# Side-chain fit at a minibinder–acetyltransferase interface

The target was 2,3,4,5-tetrahydropyridine-2,6-dicarboxylate N-acetyltransferase from Planctomycetota.

Target sequence: MSFSRLLWKFAEIKRLSFARIRSKWFAVCGAAVGAKCLFGCKSRIDRPWTTKFGTRCVLEPDVWFDVVSDDAEIVVGDHVFIGRGTHLLISDGVSIGDHCLIGDGVVISDHKHNTFSGELIDGQGCSSDRITIGDGVLLCVGSVILQGVHIGEGAIVGPGAVVSQDVKPGSIVGSPPARMLGMREGNV

Starting minibinder sequence: MSIKEFAEEFDKVKSEEEFKKLLEKFAKFLEENSDKLGMTSEDIASQLDQISRFYYAQFLFLQ

All structures and outcomes described here were computed predictions, untested by experiment.

## The second helix and the far end of the third

The first candidate carried Leu37Ala, in the binder's second helix, which pushed predicted binding sharply upward. Leucine had rested against target Ile156, Gly158 and Ile172, whereas alanine only grazed that surface. Binder Asn33 gained contact with target Ile156, and binder Phe61 left target Ser17. The smaller side chain probably let the helix settle against a patch with little room to spare. This candidate became the parent sequence.

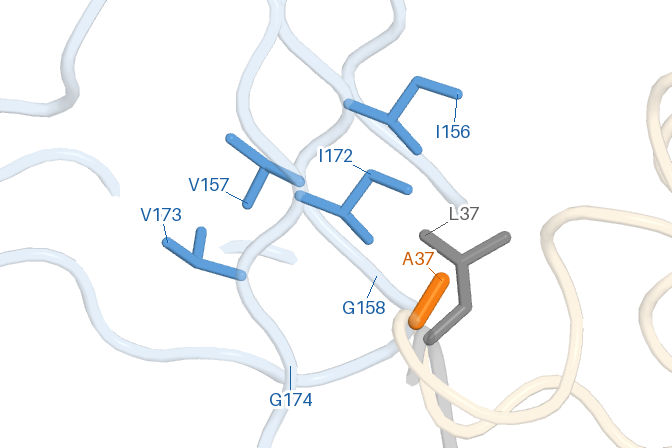
Leu37Ala near target Ile156, Gly158 and Ile172, with the old side chain gray, the new one orange and target residues blue. Here and below, any dashes link polar atoms that lie close in one sampled model; the text follows the consensus of the predictions, so the two can differ.

For Phe61Val, in the third helix, predicted affinity registered as essentially flat. The phenylalanine had only brushed target Arg20, and valine made similarly faint contact with target Lys36. The ring apparently contributed little, and the parent sequence was kept.

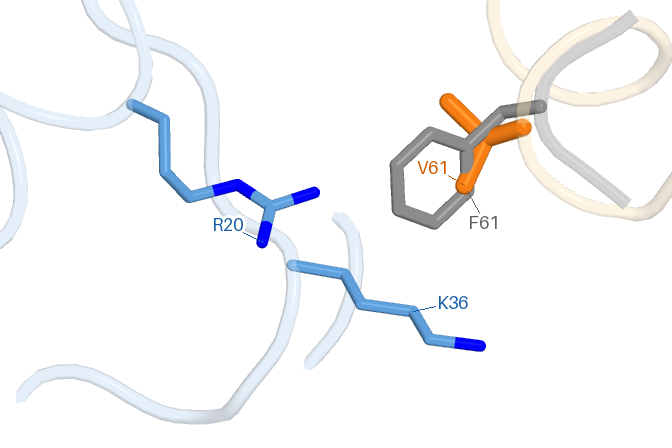
Phe61Val with target Arg20 and Lys36.

## Around target His79 and His99

If tested, Ala7Asn would be expected to finish far behind the parent sequence. Alanine, in the first helix, had lain against target His99. Asparagine kept that contact and added a hydrogen bond to the histidine's backbone, while binder Tyr55 lost contact with target His79. An amide must shed water to enter an interface, and the new bond may not have repaid that cost.

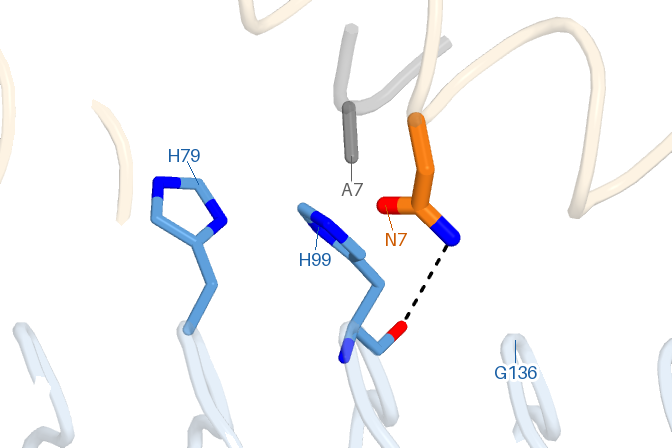
Ala7Asn beside target His79, His99 and Gly136.

The takeaway for Phe54Arg, in the third helix, was that modelled binding deteriorated severely. The ring had nestled among target Val58, His79, Val80, Phe81 and Leu101. Of these, arginine retained only His79 and Phe81, although it hydrogen-bonded to the backbone of target Arg56. Binder Asp11 lost its salt bridge to that same target arginine. New polar contacts, including a salt bridge from binder Lys4 to target Asp135, seemingly could not offset placing a charge in a largely nonpolar site.

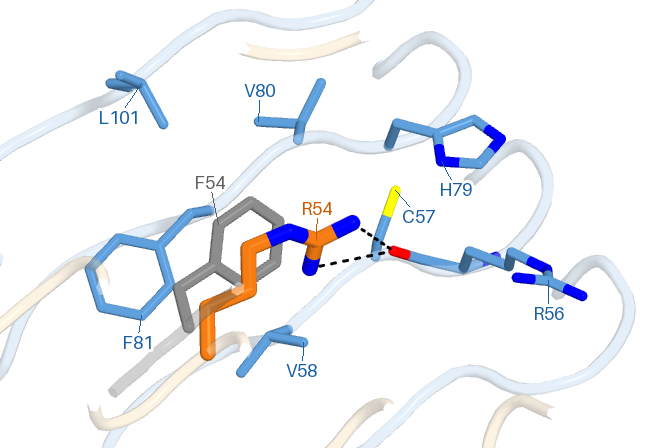
Phe54Arg among target Arg56, Val58, His79, Phe81 and Leu101.

## The surface around target Ile156 and Pro159

Phe29Val was predicted to make a much looser binder than the parent sequence. From the second helix, phenylalanine had reached target Ile156, but valine made no lasting contact with the target. Binder Lys4 also lost contact with target His99. Valine was presumably too short to span the gap, despite being hydrophobic.

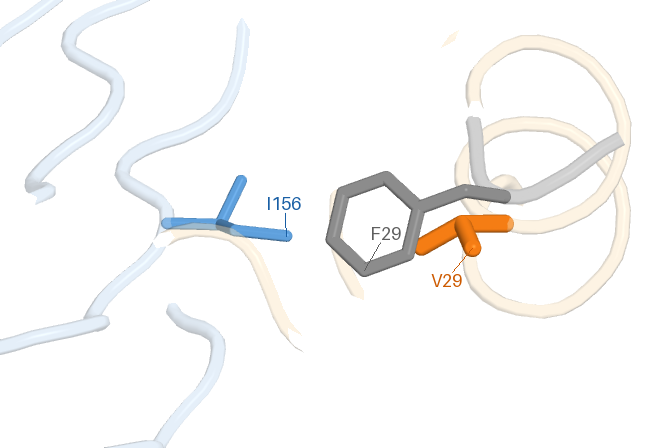
Phe29Val opposite target Ile156.

Asp43Met, in the third helix, drove computed binding steeply downward. Both side chains lay against target Pro159, while binder Gln50 traded its hydrogen bond with the backbone of target Asp104 for one with the side chain. These modest changes did not explain so large a loss.

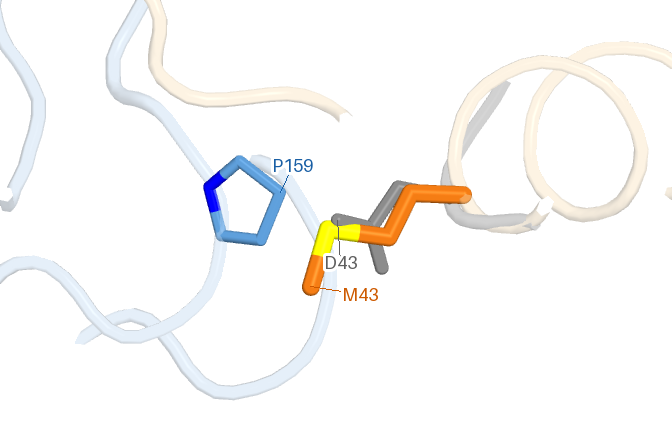
Asp43Met next to target Pro159.

Ala37Val was flagged for a large fall in predicted affinity. Valine pressed on target Ile172, where alanine had skimmed a broader surface that included target Gly158 and Gly174. Even this small addition of bulk may have held the second helix away, and a β-branched residue also suits a helix less well.

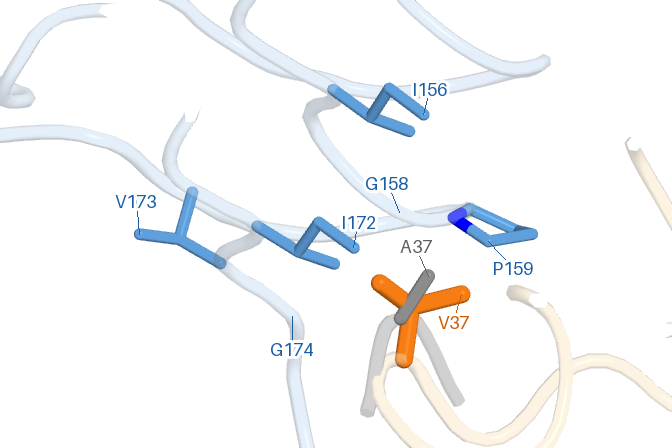
Ala37Val facing target Ile156, Gly158, Ile172 and Gly174.

Put to a test, Ala37Glu would be expected to trail the parent sequence by a wide margin. The binder could no longer be placed reliably, leaving no new contacts to compare with alanine's light ones. A longer, charged side chain was plausibly hard to accommodate beside target Ile156 and Ile172.

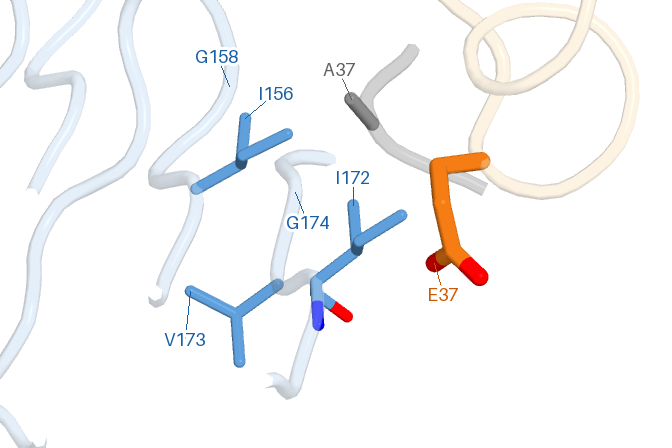
Ala37Glu with target Ile156, Gly158 and Ile172.

For Leu30Gln, also in the second helix, the verdict was a marked deterioration in predicted binding. Leucine had made only glancing contact with target Leu138, yet with glutamine the arrangement of the complex became uncertain. So faint a contact hardly accounted for the result; the leucine may instead have supported the binder's own hydrophobic core.

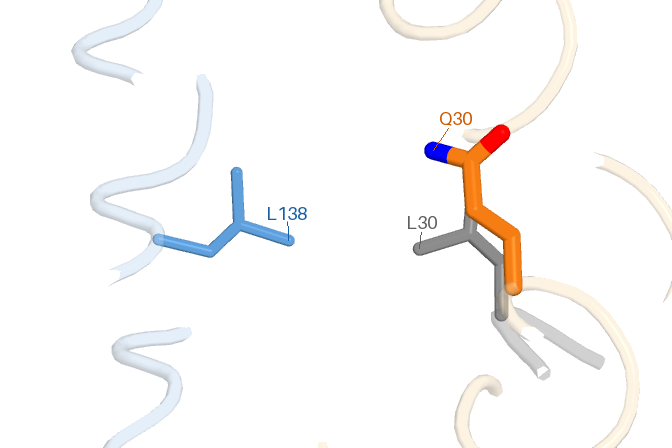
Leu30Gln near target Leu138.

Ala37Met yielded what was modelled as a far looser binder. Methionine leaned on target Ile156 and Ile172, which alanine had merely grazed, and binder Arg53 gained a salt bridge to target Asp104. However, binder Asn33 lost the contact with target Ile156 that had appeared with alanine. Firmer contact at position 37 probably came at the expense of the helix's overall fit.

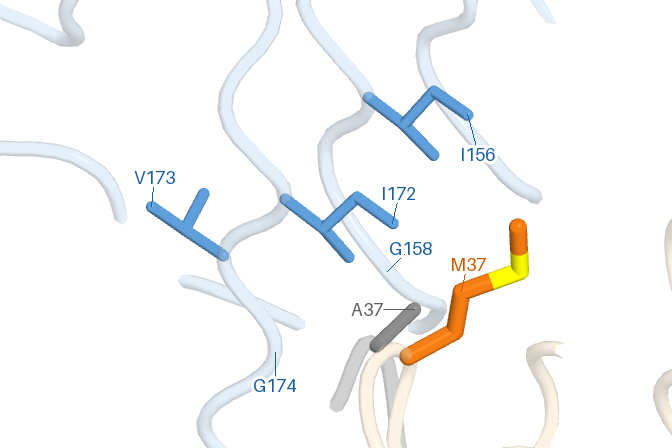
Ala37Met against target Ile156, Gly158 and Ile172.

## The first helix and the loop after the second

Ala7Leu pushed predicted binding strongly upward. Alanine had touched only target His99, while leucine also reached target Leu101 and Gly136. Its neighbors shifted: binder Ile3 moved from target Leu101 and Gly136 to Gly154 and Ile156, and binder Lys4 exchanged target His99 for Asp135. Leucine, similar in size to asparagine, seemed to fill the available space without the cost of burying an amide. The replacement joined Leu37Ala in the parent sequence.

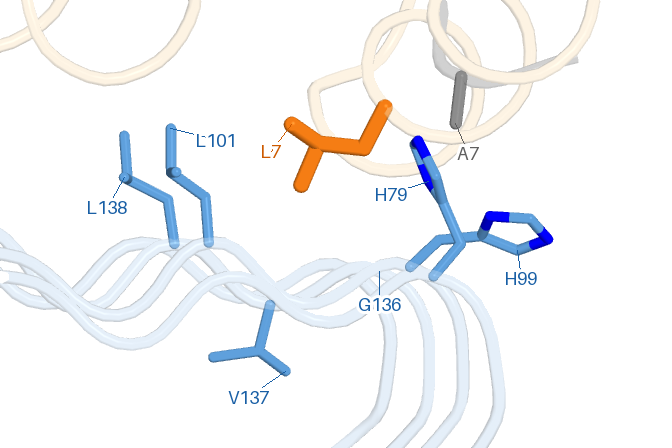
Ala7Leu among target His99, Leu101 and Gly136.

With Gly38Met, in the loop after the second helix, computed affinity registered a steep drop. Glycine had scarcely met target Pro159 and Ser175, whereas methionine lay along target Gly174, Ser175 and Pro176. Meanwhile, binder Ile3 and Lys4 lost the contacts they had just gained. The loop may have needed a backbone conformation that glycine adopts easily, or the added bulk may have tilted the binder.

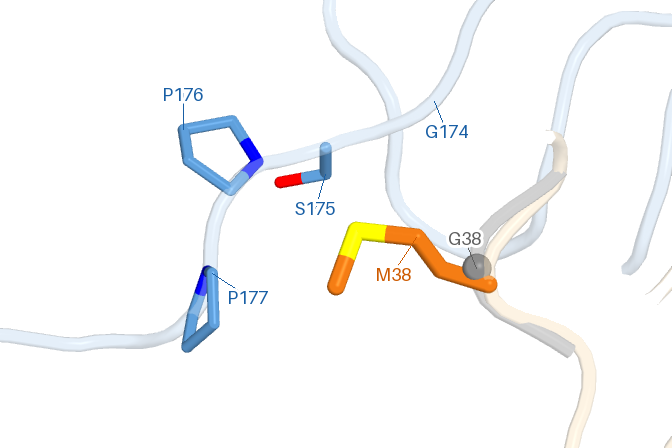
Gly38Met alongside target Gly174, Ser175, Pro176 and Pro177.

In a direct comparison, Asp11Gln would be expected to come out behind the parent sequence. Glutamine preserved this first-helix position's contacts with target His79 and His99 but lost the salt bridge to target Arg56. Binder Arg53, Phe54 and Gln58 also gave up some packing, although binder Tyr56 reached target Glu12. The negative charge appeared to be worth keeping.

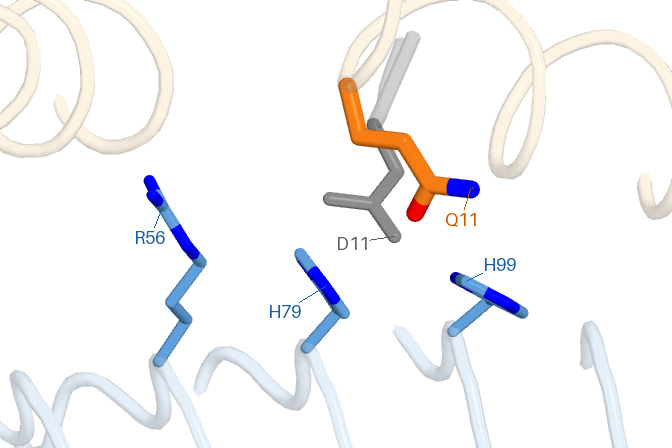
Asp11Gln with target Arg56, His79 and His99.

## Hydrophobic contacts across the binder's helices

The takeaway for Leu60Phe, near the end of the third helix, was that predicted binding held steady. Leucine and phenylalanine both rested on Ile13 and Leu16 in a target helix. The ring found no new partner, and the parent sequence stayed as it was.

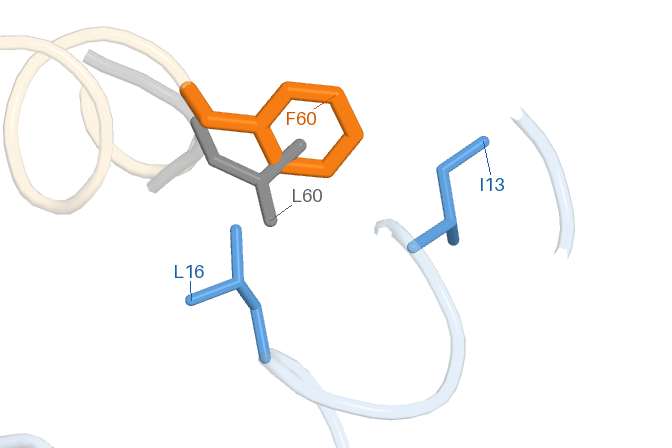
Leu60Phe beside target Ile13 and Leu16.

Ala37Trp was predicted to loosen binding greatly. Alanine's light touch around target Ile156 and Ile172 gave way to a complex with no dependable geometry. Together with leucine, valine, glutamate and methionine, tryptophan pointed to a size limit at this second-helix position, whatever the side chain's chemistry.

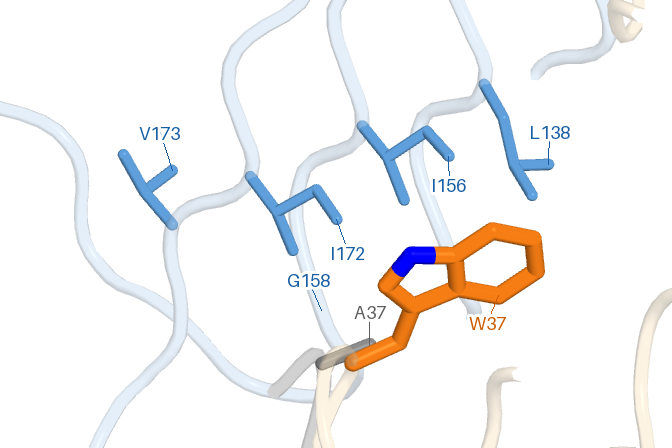
Ala37Trp with target Leu138, Ile156, Gly158 and Ile172.

Leu60Met moved modelled binding essentially nowhere and was not carried forward. Methionine did not sustain leucine's contacts with target Ile13 and Leu16. Binder Tyr56 and Leu62 picked up target Leu16 and Leu38, respectively, while binder Arg53 and Phe61 lost some packing. This end of the interface seemed able to trade contacts at little cost.

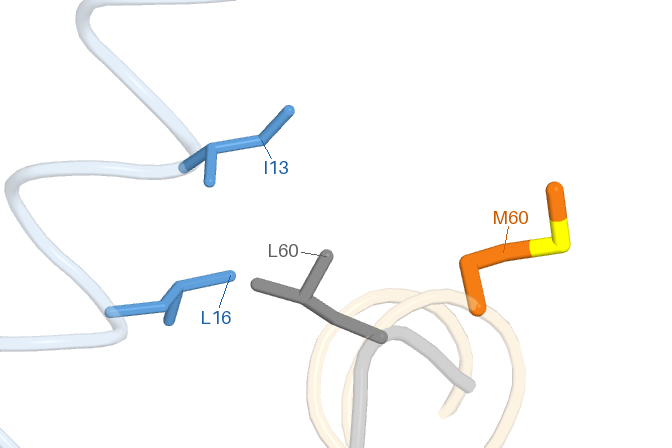
Leu60Met near target Ile13 and Leu16.

Leu7Phe, in the first helix, was flagged for a large decline in predicted affinity. The ring kept leucine's contacts with target His99 and Leu101 but not Gly136, which binder Ile3 took up. Binder Lys4 lost target Gly136 and Glu153, and binder Glu8 lost target His99, although binder Asp11 gained a hydrogen bond to target His79. A broad, rigid ring probably fitted this site less well than leucine did.

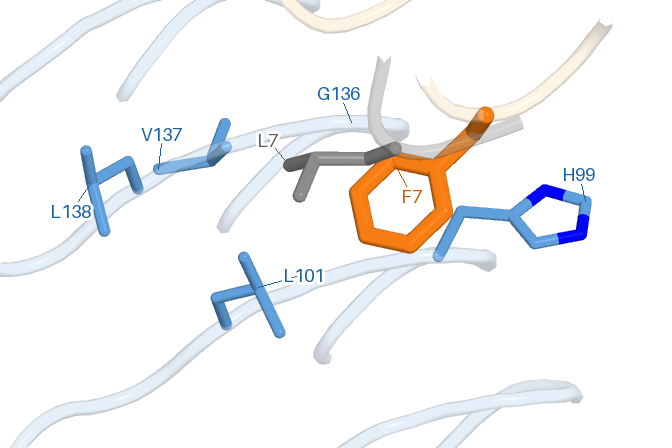
Leu7Phe among target His99, Leu101 and Gly136.

If tested, Phe29Trp would be expected to fall behind the parent sequence. Either ring reached target Ile156 from the second helix, but with tryptophan, binder Asn33 lost target Ile172 and binder Gln47 lost target Cys140. Where valine had seemed too small, tryptophan seemed too large, though its penalty was less severe.

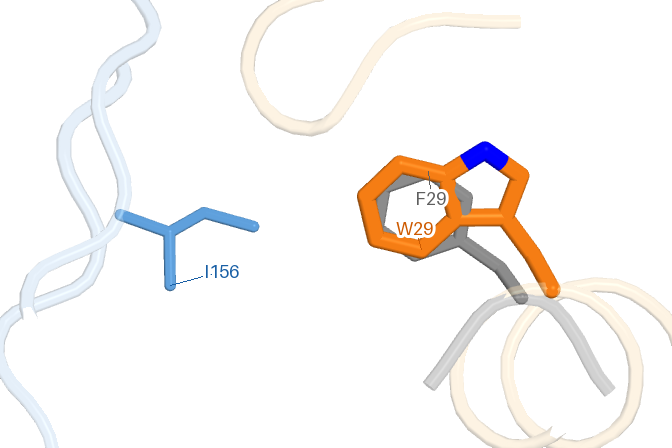
Phe29Trp opposite target Ile156.

## The interface as a whole

The best design was Ala7Leu/Leu37Ala, which had a confidently modelled interface and was predicted to bind far better than the starting minibinder.

Final sequence: MSIKEFLEEFDKVKSEEEFKKLLEKFAKFLEENSDKAGMTSEDIASQLDQISRFYYAQFLFLQ

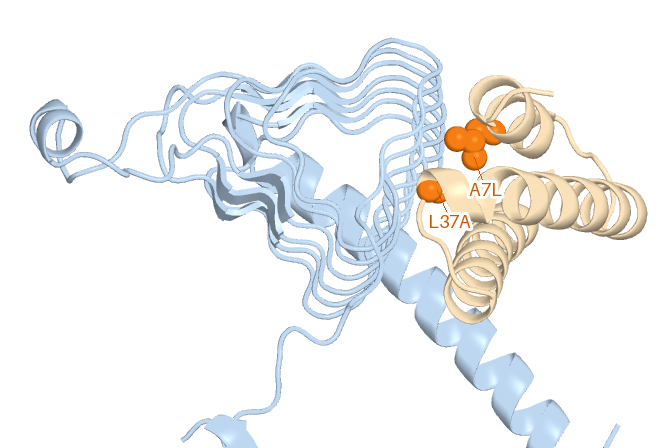
The final complex, with the target pale blue, the binder pale orange and the Ala7Leu/Leu37Ala side chains as orange spheres.

The predictions favored nonpolar side chains sized to each site. Binder position 7 did best with leucine against target His99, Leu101 and Gly136, and position 37 with alanine, leaving room near target Ile156, Gly158 and Ile172. Phenylalanine was preferred at binder position 29, reaching target Ile156, and at position 54, among target Val58, His79, Val80 and Phe81. The predictions also favored aspartate at binder position 11, opposite target Arg56, and retention of binder Leu30, Gly38 and Asp43, whose roles were less clear. Binder positions 60 and 61 tolerated the hydrophobic alternatives tried.

The changes to avoid, by these predictions, were added bulk at binder positions 37 and 38, oversized rings at 7 and 29, a short side chain at 29, polar or charged groups at 7, 30 and 54, and loss of either Asp11 or Asp43. An extra contact or hydrogen bond was no guarantee of better predicted binding, particularly when other binder residues lost their hold.